User: The target is a polyketide cyclase / dehydrase and lipid transport protein from Mycobacterium aquaticum, possibly a single domain of it.

Target sequence: MIEIGSRKRNLPAPPHVVFHDLVSPRSAGVRSWLHLLDDEVAPDVLERQESGHVVWSSLWPRRVDARITFELRQGGPGGGTDLRWTLTVDEPAPDESLTGHMRKRINTLIHAKLRYTYGQ

The starting design is a 68-residue minibinder: SINYEKYLSEEELEEFRRRFREFIEEEAREAEEEGEPEETLEEMLNDPQWYKYFLVDFYRDKYGHDPQ

This is the structural model for those sequences.
């Protein structure tokens, strides 16, 4: 298992709220924040620890071995949640094009879609 | 794959471009602060993958479905 991407971003919501949205990303609301492309599938939550840790199964049928690990920590004096996502795969690593696609999709989903549900 | 640009007005495209620039600038700033830049700001702004992914999400947020 090798790491092929990781990024940290502060989200303007408390860890409990962010955790809930990560373990129930396709809740029965009017619109889910998790807008998947045609070549993506909804993840399963493989592991969870309240307000600390969530592991998703792969979004990509072409790399079912991919895992996305979310680590949550209380934000500093500014508040919110410091969220780090880490993308891992089994060997061999995807080529650069697929690796870039996967990283950019996670960034868009988390740093734009999820983050914007909390307001800017 | 769908060409979402064809289904947006010029006014919607202008709004999209403003939001896209804001998103990319923030992503680049955060990457520099982490000391782990995978791409430069210029590379991100000119990357058709970044553009495409943000555009799909922009359209779906606005209309709630894909174009017909």

How does it sit on the target?

Advisor: The prediction cannot place it with confidence, so there are no dependable contacts to describe. Every structure and binding effect discussed here is computed, not measured.

User: What does Y59->F, in the binder's third helix, do?

Advisor: The predicted effect is neutral. Removing the hydroxyl leaves the placement uncertain, and the starting design remains the parent sequence, the best so far on which each variant is built.

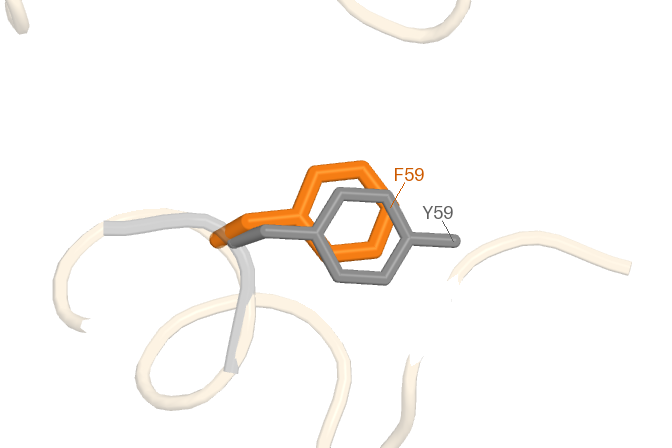
Y59->F, with no target residue near enough to draw; close-ups show old side chains in gray, new ones in orange and target residues in blue. Dashes in these pictures mark polar contacts in a single prediction; the text goes by what most predictions agree on, which may be fewer bonds.

User: And D61->Q, in the same helix?

Advisor: This variant is predicted to bind worse and is dropped. A longer, uncharged amide replaces the acid, but without a reliable pose, contacts cannot explain the loss.

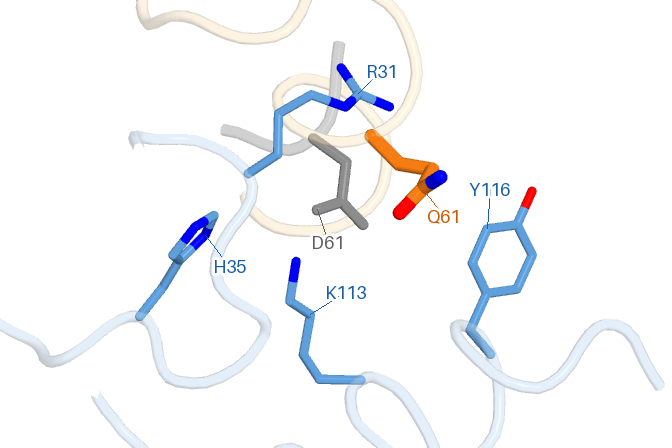
D61->Q with target residues R31, H35, K113 and Y116.

User: What about E26->R, in the binder's first helix?

Advisor: Predicted binding is about the same. Reversing the charge produces no settled pose, and the parent sequence stays.

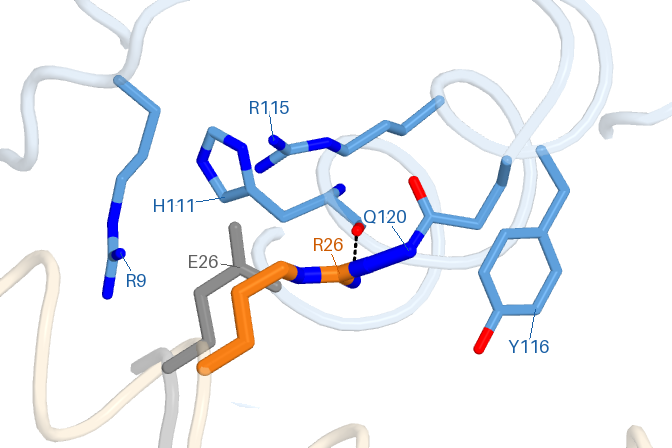
E26->R with target residues R9, H111, R115, Y116 and Q120.

User: How does E38->K, in a binder loop, fare together with D61->E?

Advisor: The predicted effect is neutral, so neither is kept. One reverses a charge and the other lengthens an acid, and the binder's position remains unresolved.

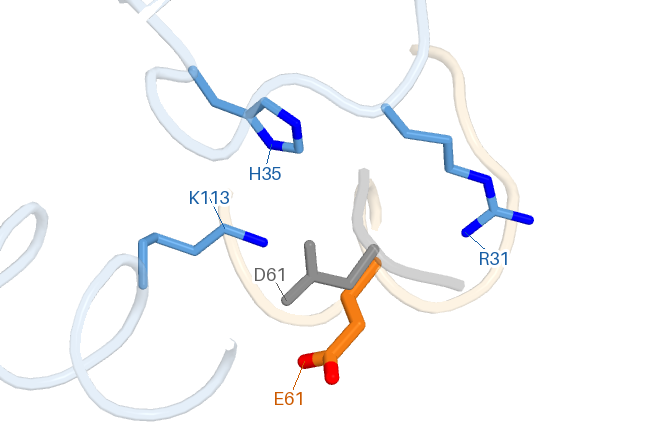
D61->E with target residues R31, H35 and K113.

User: And A31->E, in the first helix, with D61->N?

Advisor: The predicted effect is negative, and both are discarded. Position 61 again loses its charge, but with paired replacements and no trustworthy pose, the cause is unclear.

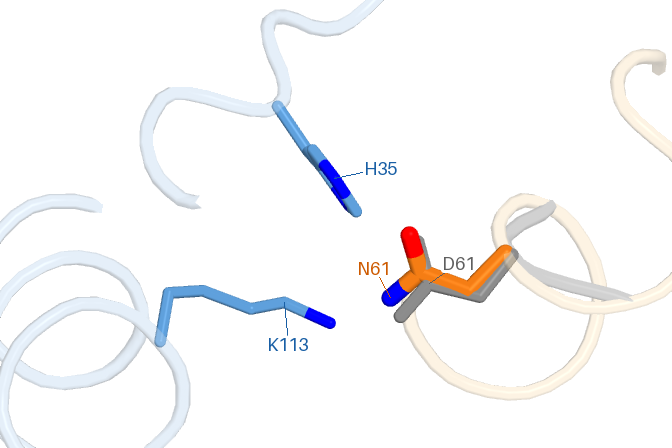
D61->N with target residues H35 and K113, the old binder laid onto the new pose.

User: What happens with E26->S plus D61->F?

Advisor: The pair is predicted to bind worse and is set aside, with the placement still uncertain. Every variant so far that removes the acid at 61 does worse, hinting that its charge matters.

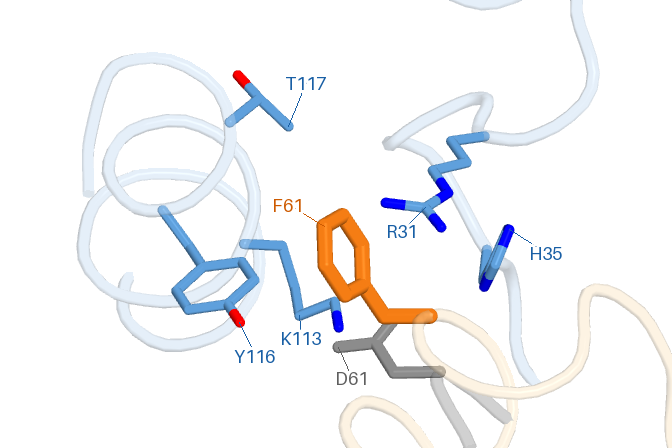
D61->F with target residues R31, H35, K113, Y116 and T117.

User: What about T40->S, in a binder loop?

Advisor: Predicted binding hardly moves. The serine, a methyl group smaller, makes no lasting contact with the target, and the starting design remains the parent sequence.

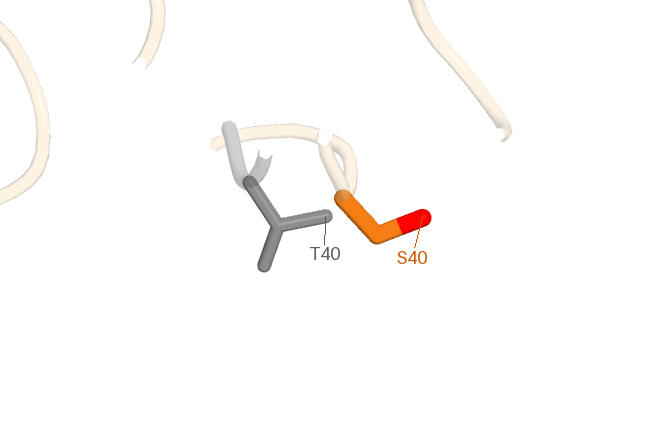
T40->S, with no target residue near enough to draw.

User: And Y53->L, in the third helix?

Advisor: This variant is predicted to bind far better and becomes the parent sequence. Where the tyrosine design had no dependable pose, L53 now rests against H101, K104 and R105 on a target helix. Lysine and arginine have long hydrocarbon stems beneath their charged tips, and a compact leucine probably fits among these better than a bulky ring.

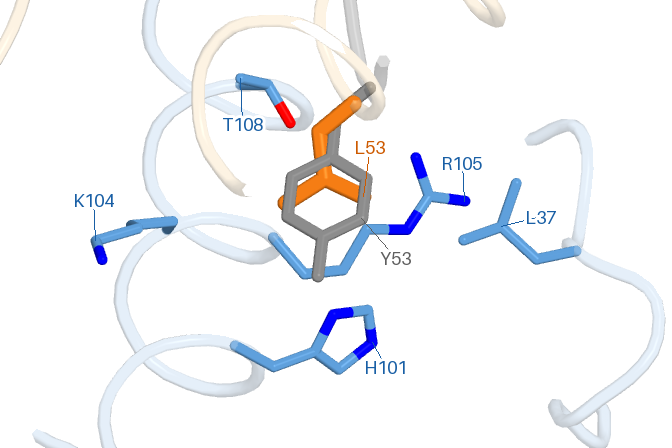
Y53->L with target residues L37, H101, K104, R105 and T108.

User: What does E38->L with L53->F do?

Advisor: The predicted effect is strongly negative, so both are rejected. The binder's E38 had a salt bridge to the target's R103, and L53 lay against H101, K104 and R105; now the pose becomes uncertain. That fits an aromatic ring being unsuitable at 53, though the lost acid could also be responsible.

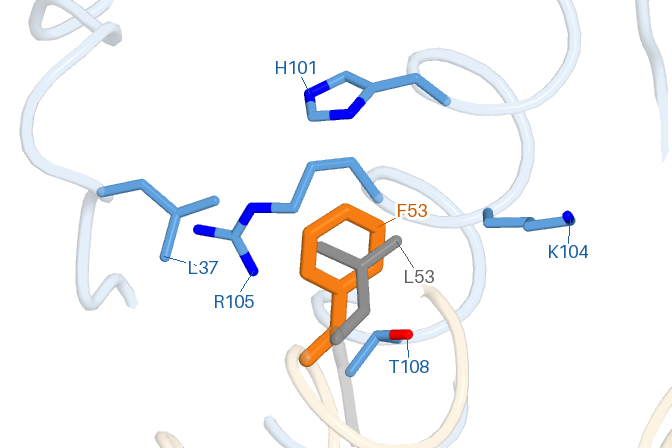
L53->F with target residues L37, H101, K104, R105 and T108.

User: And E27->H, in the first helix?

Advisor: It is predicted to bind far worse and is dropped. E27 forms a salt bridge with R9 on a target strand, and both hydrogen-bonds to and leans on the target's H111. With histidine, no reliable pose remains. Shorter and mostly uncharged, it probably cannot link those residues as glutamate does.

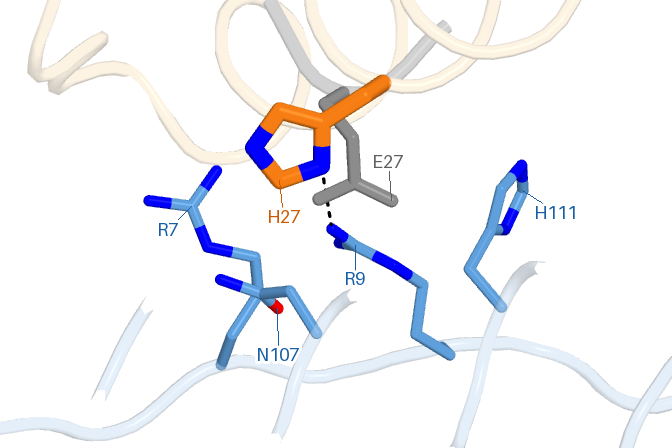
E27->H with target residues R7, R9, N107 and H111.

User: How does K52->Y, in the third helix, fare?

Advisor: The predicted effect is positive, and this becomes the parent sequence. Neither side chain at 52 touches the target consistently. Elsewhere, the binder's F54 gains contact with the target's Y116, while the binder's D57 loses contact with the target's K113. The benefit may be indirect, through a shifted helix or less positive charge near a basic surface.

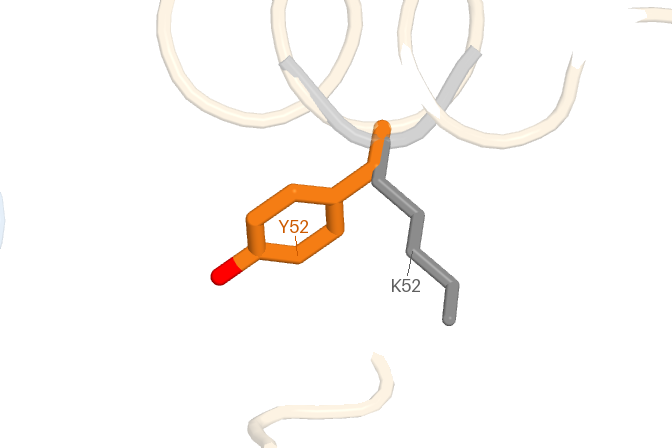
K52->Y, with no target residue near enough to draw.

User: What about E30->D in the first helix with Q49->D in the third?

Advisor: Together they are predicted to bind better, and both enter the parent sequence. E30 merely rested against the target's R9, whereas D30 forms a salt bridge with it. Q49 hydrogen-bonded to the target's K104 and S97 backbone; D49 bonds to H101 instead, still lying against H101 and K104.

The binder's E27 also gains contact with the target's N107, and D57 regains K113. The binder's E34 and E36 lose hydrogen bonds to the target's K8 and R7, respectively, and its D66 no longer sits near the like-charged D38 of the target. Short acids plausibly suit this basic surface, but neither replacement can be credited alone.

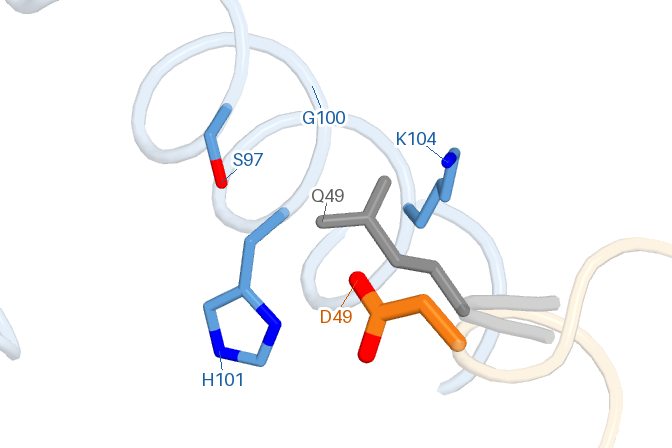
Q49->D with target residues S97, G100, H101 and K104.

User: And E36->K, in the loop after the first helix?

Advisor: The predicted effect is neutral, and the parent sequence stays. E36's salt bridge to the target's R7 gives way to a positive charge near R7 and R84. However, K36 packs against R7, hydrogen-bonds to it through the backbone and bonds to the target's S6 backbone, while the binder's E34 regains its bond to K8. These gains may offset the repulsion.

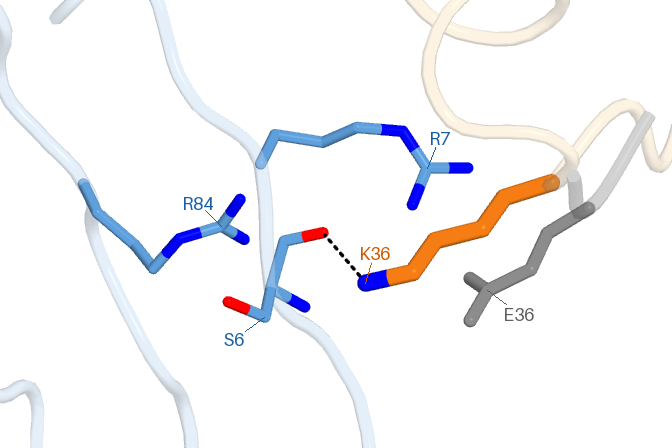
E36->K with target residues S6, R7 and R84.

User: What does E34->Q, in the first helix, do?

Advisor: The variant is predicted to bind worse and is not kept. E34 lies against the target's R7 and forms a salt bridge with R84; Q34 instead touches K8 and hydrogen-bonds to its backbone. The binder's D30 gains packing against R9, but E27 loses its hold on N107. Since glutamine is similar in size, the missing charge is the likely cause.

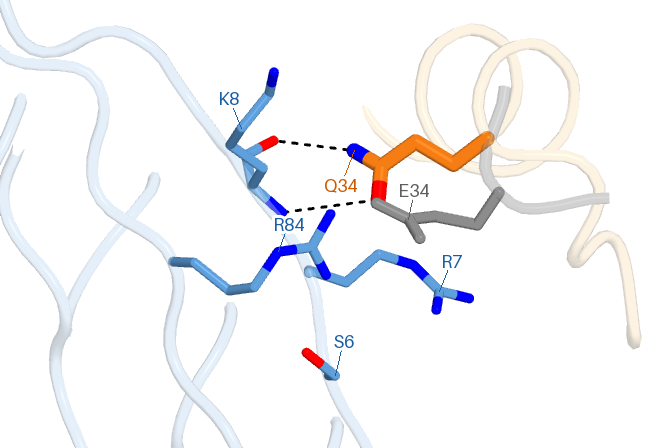
E34->Q with target residues S6, R7, K8 and R84.

User: And F54->V, in the third helix?

Advisor: Here the predicted effect is negative, so F54 stays. Its ring covers the target's A112 and Y116, while valine only grazes T108. The binder's F23 also loses A112, E26 its salt bridge to R9, and E27 its hydrogen bond to N107. New packing by the binder's E26, D30 and V56 apparently cannot compensate. Valine seems too short for this hydrophobic patch.

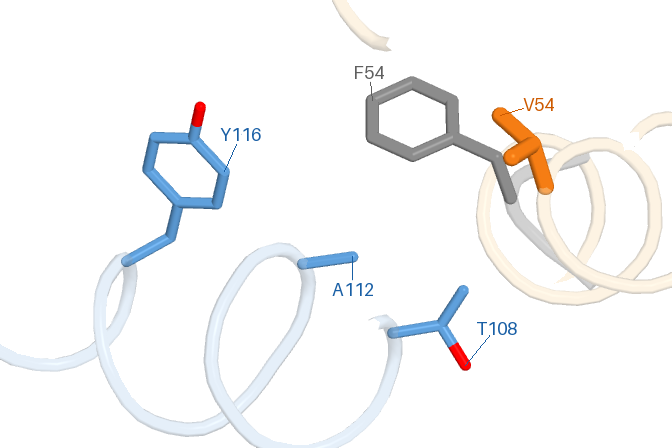
F54->V with target residues T108, A112 and Y116.

User: What about S9->T in a binder loop, with R60->Q in the third helix?

Advisor: Predicted binding is essentially unchanged, and neither is carried forward. The binder's position 9 has no persistent target contact either way. Q60 rests on H35 in a target loop just as R60 does, suggesting that this contact needs no positive charge.

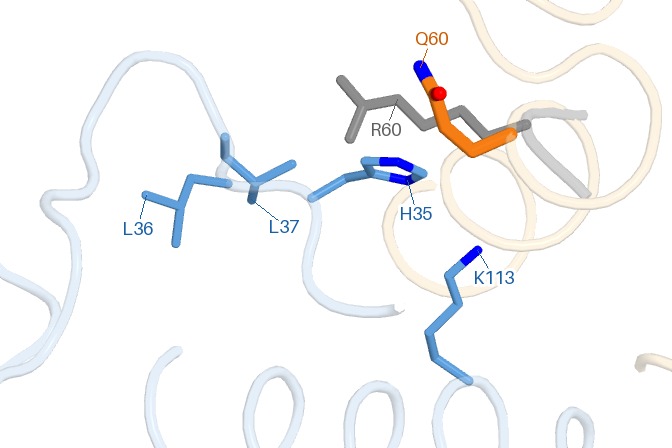
R60->Q with target residues H35, L36, L37 and K113.

User: How does D61->G fare?

Advisor: It is predicted to bind far worse and is discarded. D61 packs against the target's K113 and forms a salt bridge with it, whereas glycine only brushes R31 and K113. Glycine may also loosen the helix, but a need for negative charge fits the earlier variants too: those with glutamine, asparagine or phenylalanine did worse, while the one with glutamate held level.

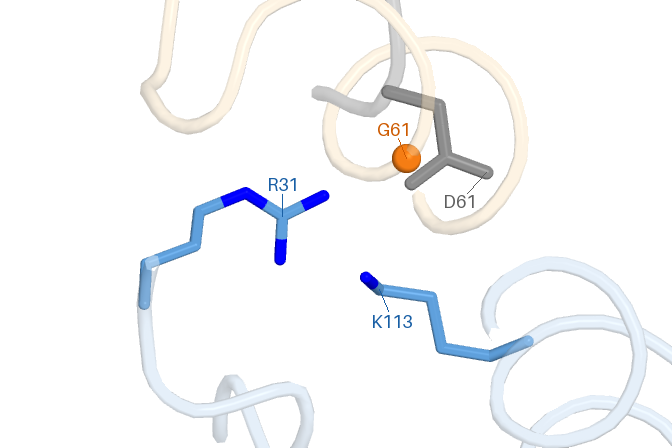
D61->G with target residues R31 and K113.

User: And F23->Y, in the first helix?

Advisor: The predicted effect is negative, so F23 is retained. Both rings pack against the target's T108, H111 and A112. Tyrosine adds hydrogen bonds to N107 and to the backbone of N107 and T108, while the binder's E27 loses its packing on N107. Those bonds may not repay the cost of burying a hydroxyl and crowding a neighbor.

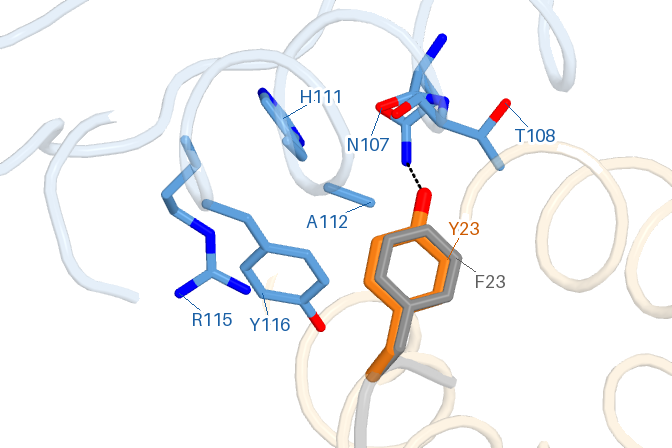
F23->Y with target residues N107, T108, H111, A112, R115 and Y116.

User: Which design is best overall, and what does this target want?

Advisor: The best carries Y53->L, K52->Y, E30->D and Q49->D. It has a confidently modelled interface and is predicted to bind far better than the start.

Final sequence: SINYEKYLSEEELEEFRRRFREFIEEEARDAEEEGEPEETLEEMLNDPDWYYLFLVDFYRDKYGHDPQ

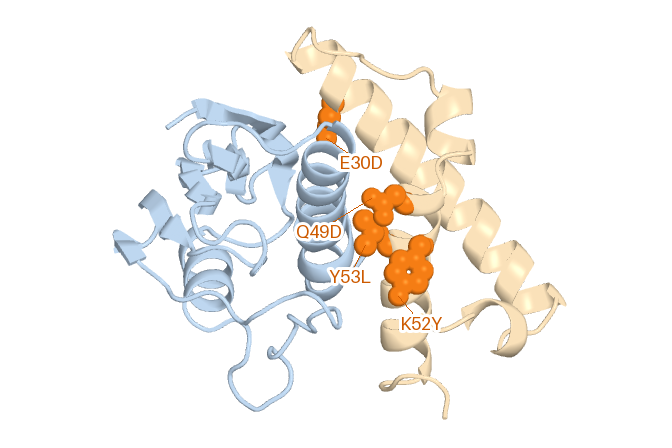
The final complex, with the target pale blue, the binder pale orange and side chains that differ from the start as orange spheres.

The predictions favor a hydrophobic center laid along the target's helical surface from H101 to Y116. On the binder, that means a compact leucine at 53 against H101, K104, R105 and T108, and phenylalanines at 23 and 54 around A112. The binder's W50, never varied, covers K104, N107 and T108.

Around this center, they favor acids facing the target's basic residues, most clearly binder E27 at R9 and H111, E34 at R84, and D61 at K113. The aspartates at 30 and 49 are supported as a pair. Binder E26 bridges to R9 and R115, and D47 to K104, though their importance in this pose is untested. Tyrosine is preferred over lysine at 52, while positions 36 and 60 appear tolerant.

The predictions argue against an aromatic ring at 53, a small side chain at 54, a hydroxyl on the ring at 23, and removing the negative charge at 27, 34 or 61.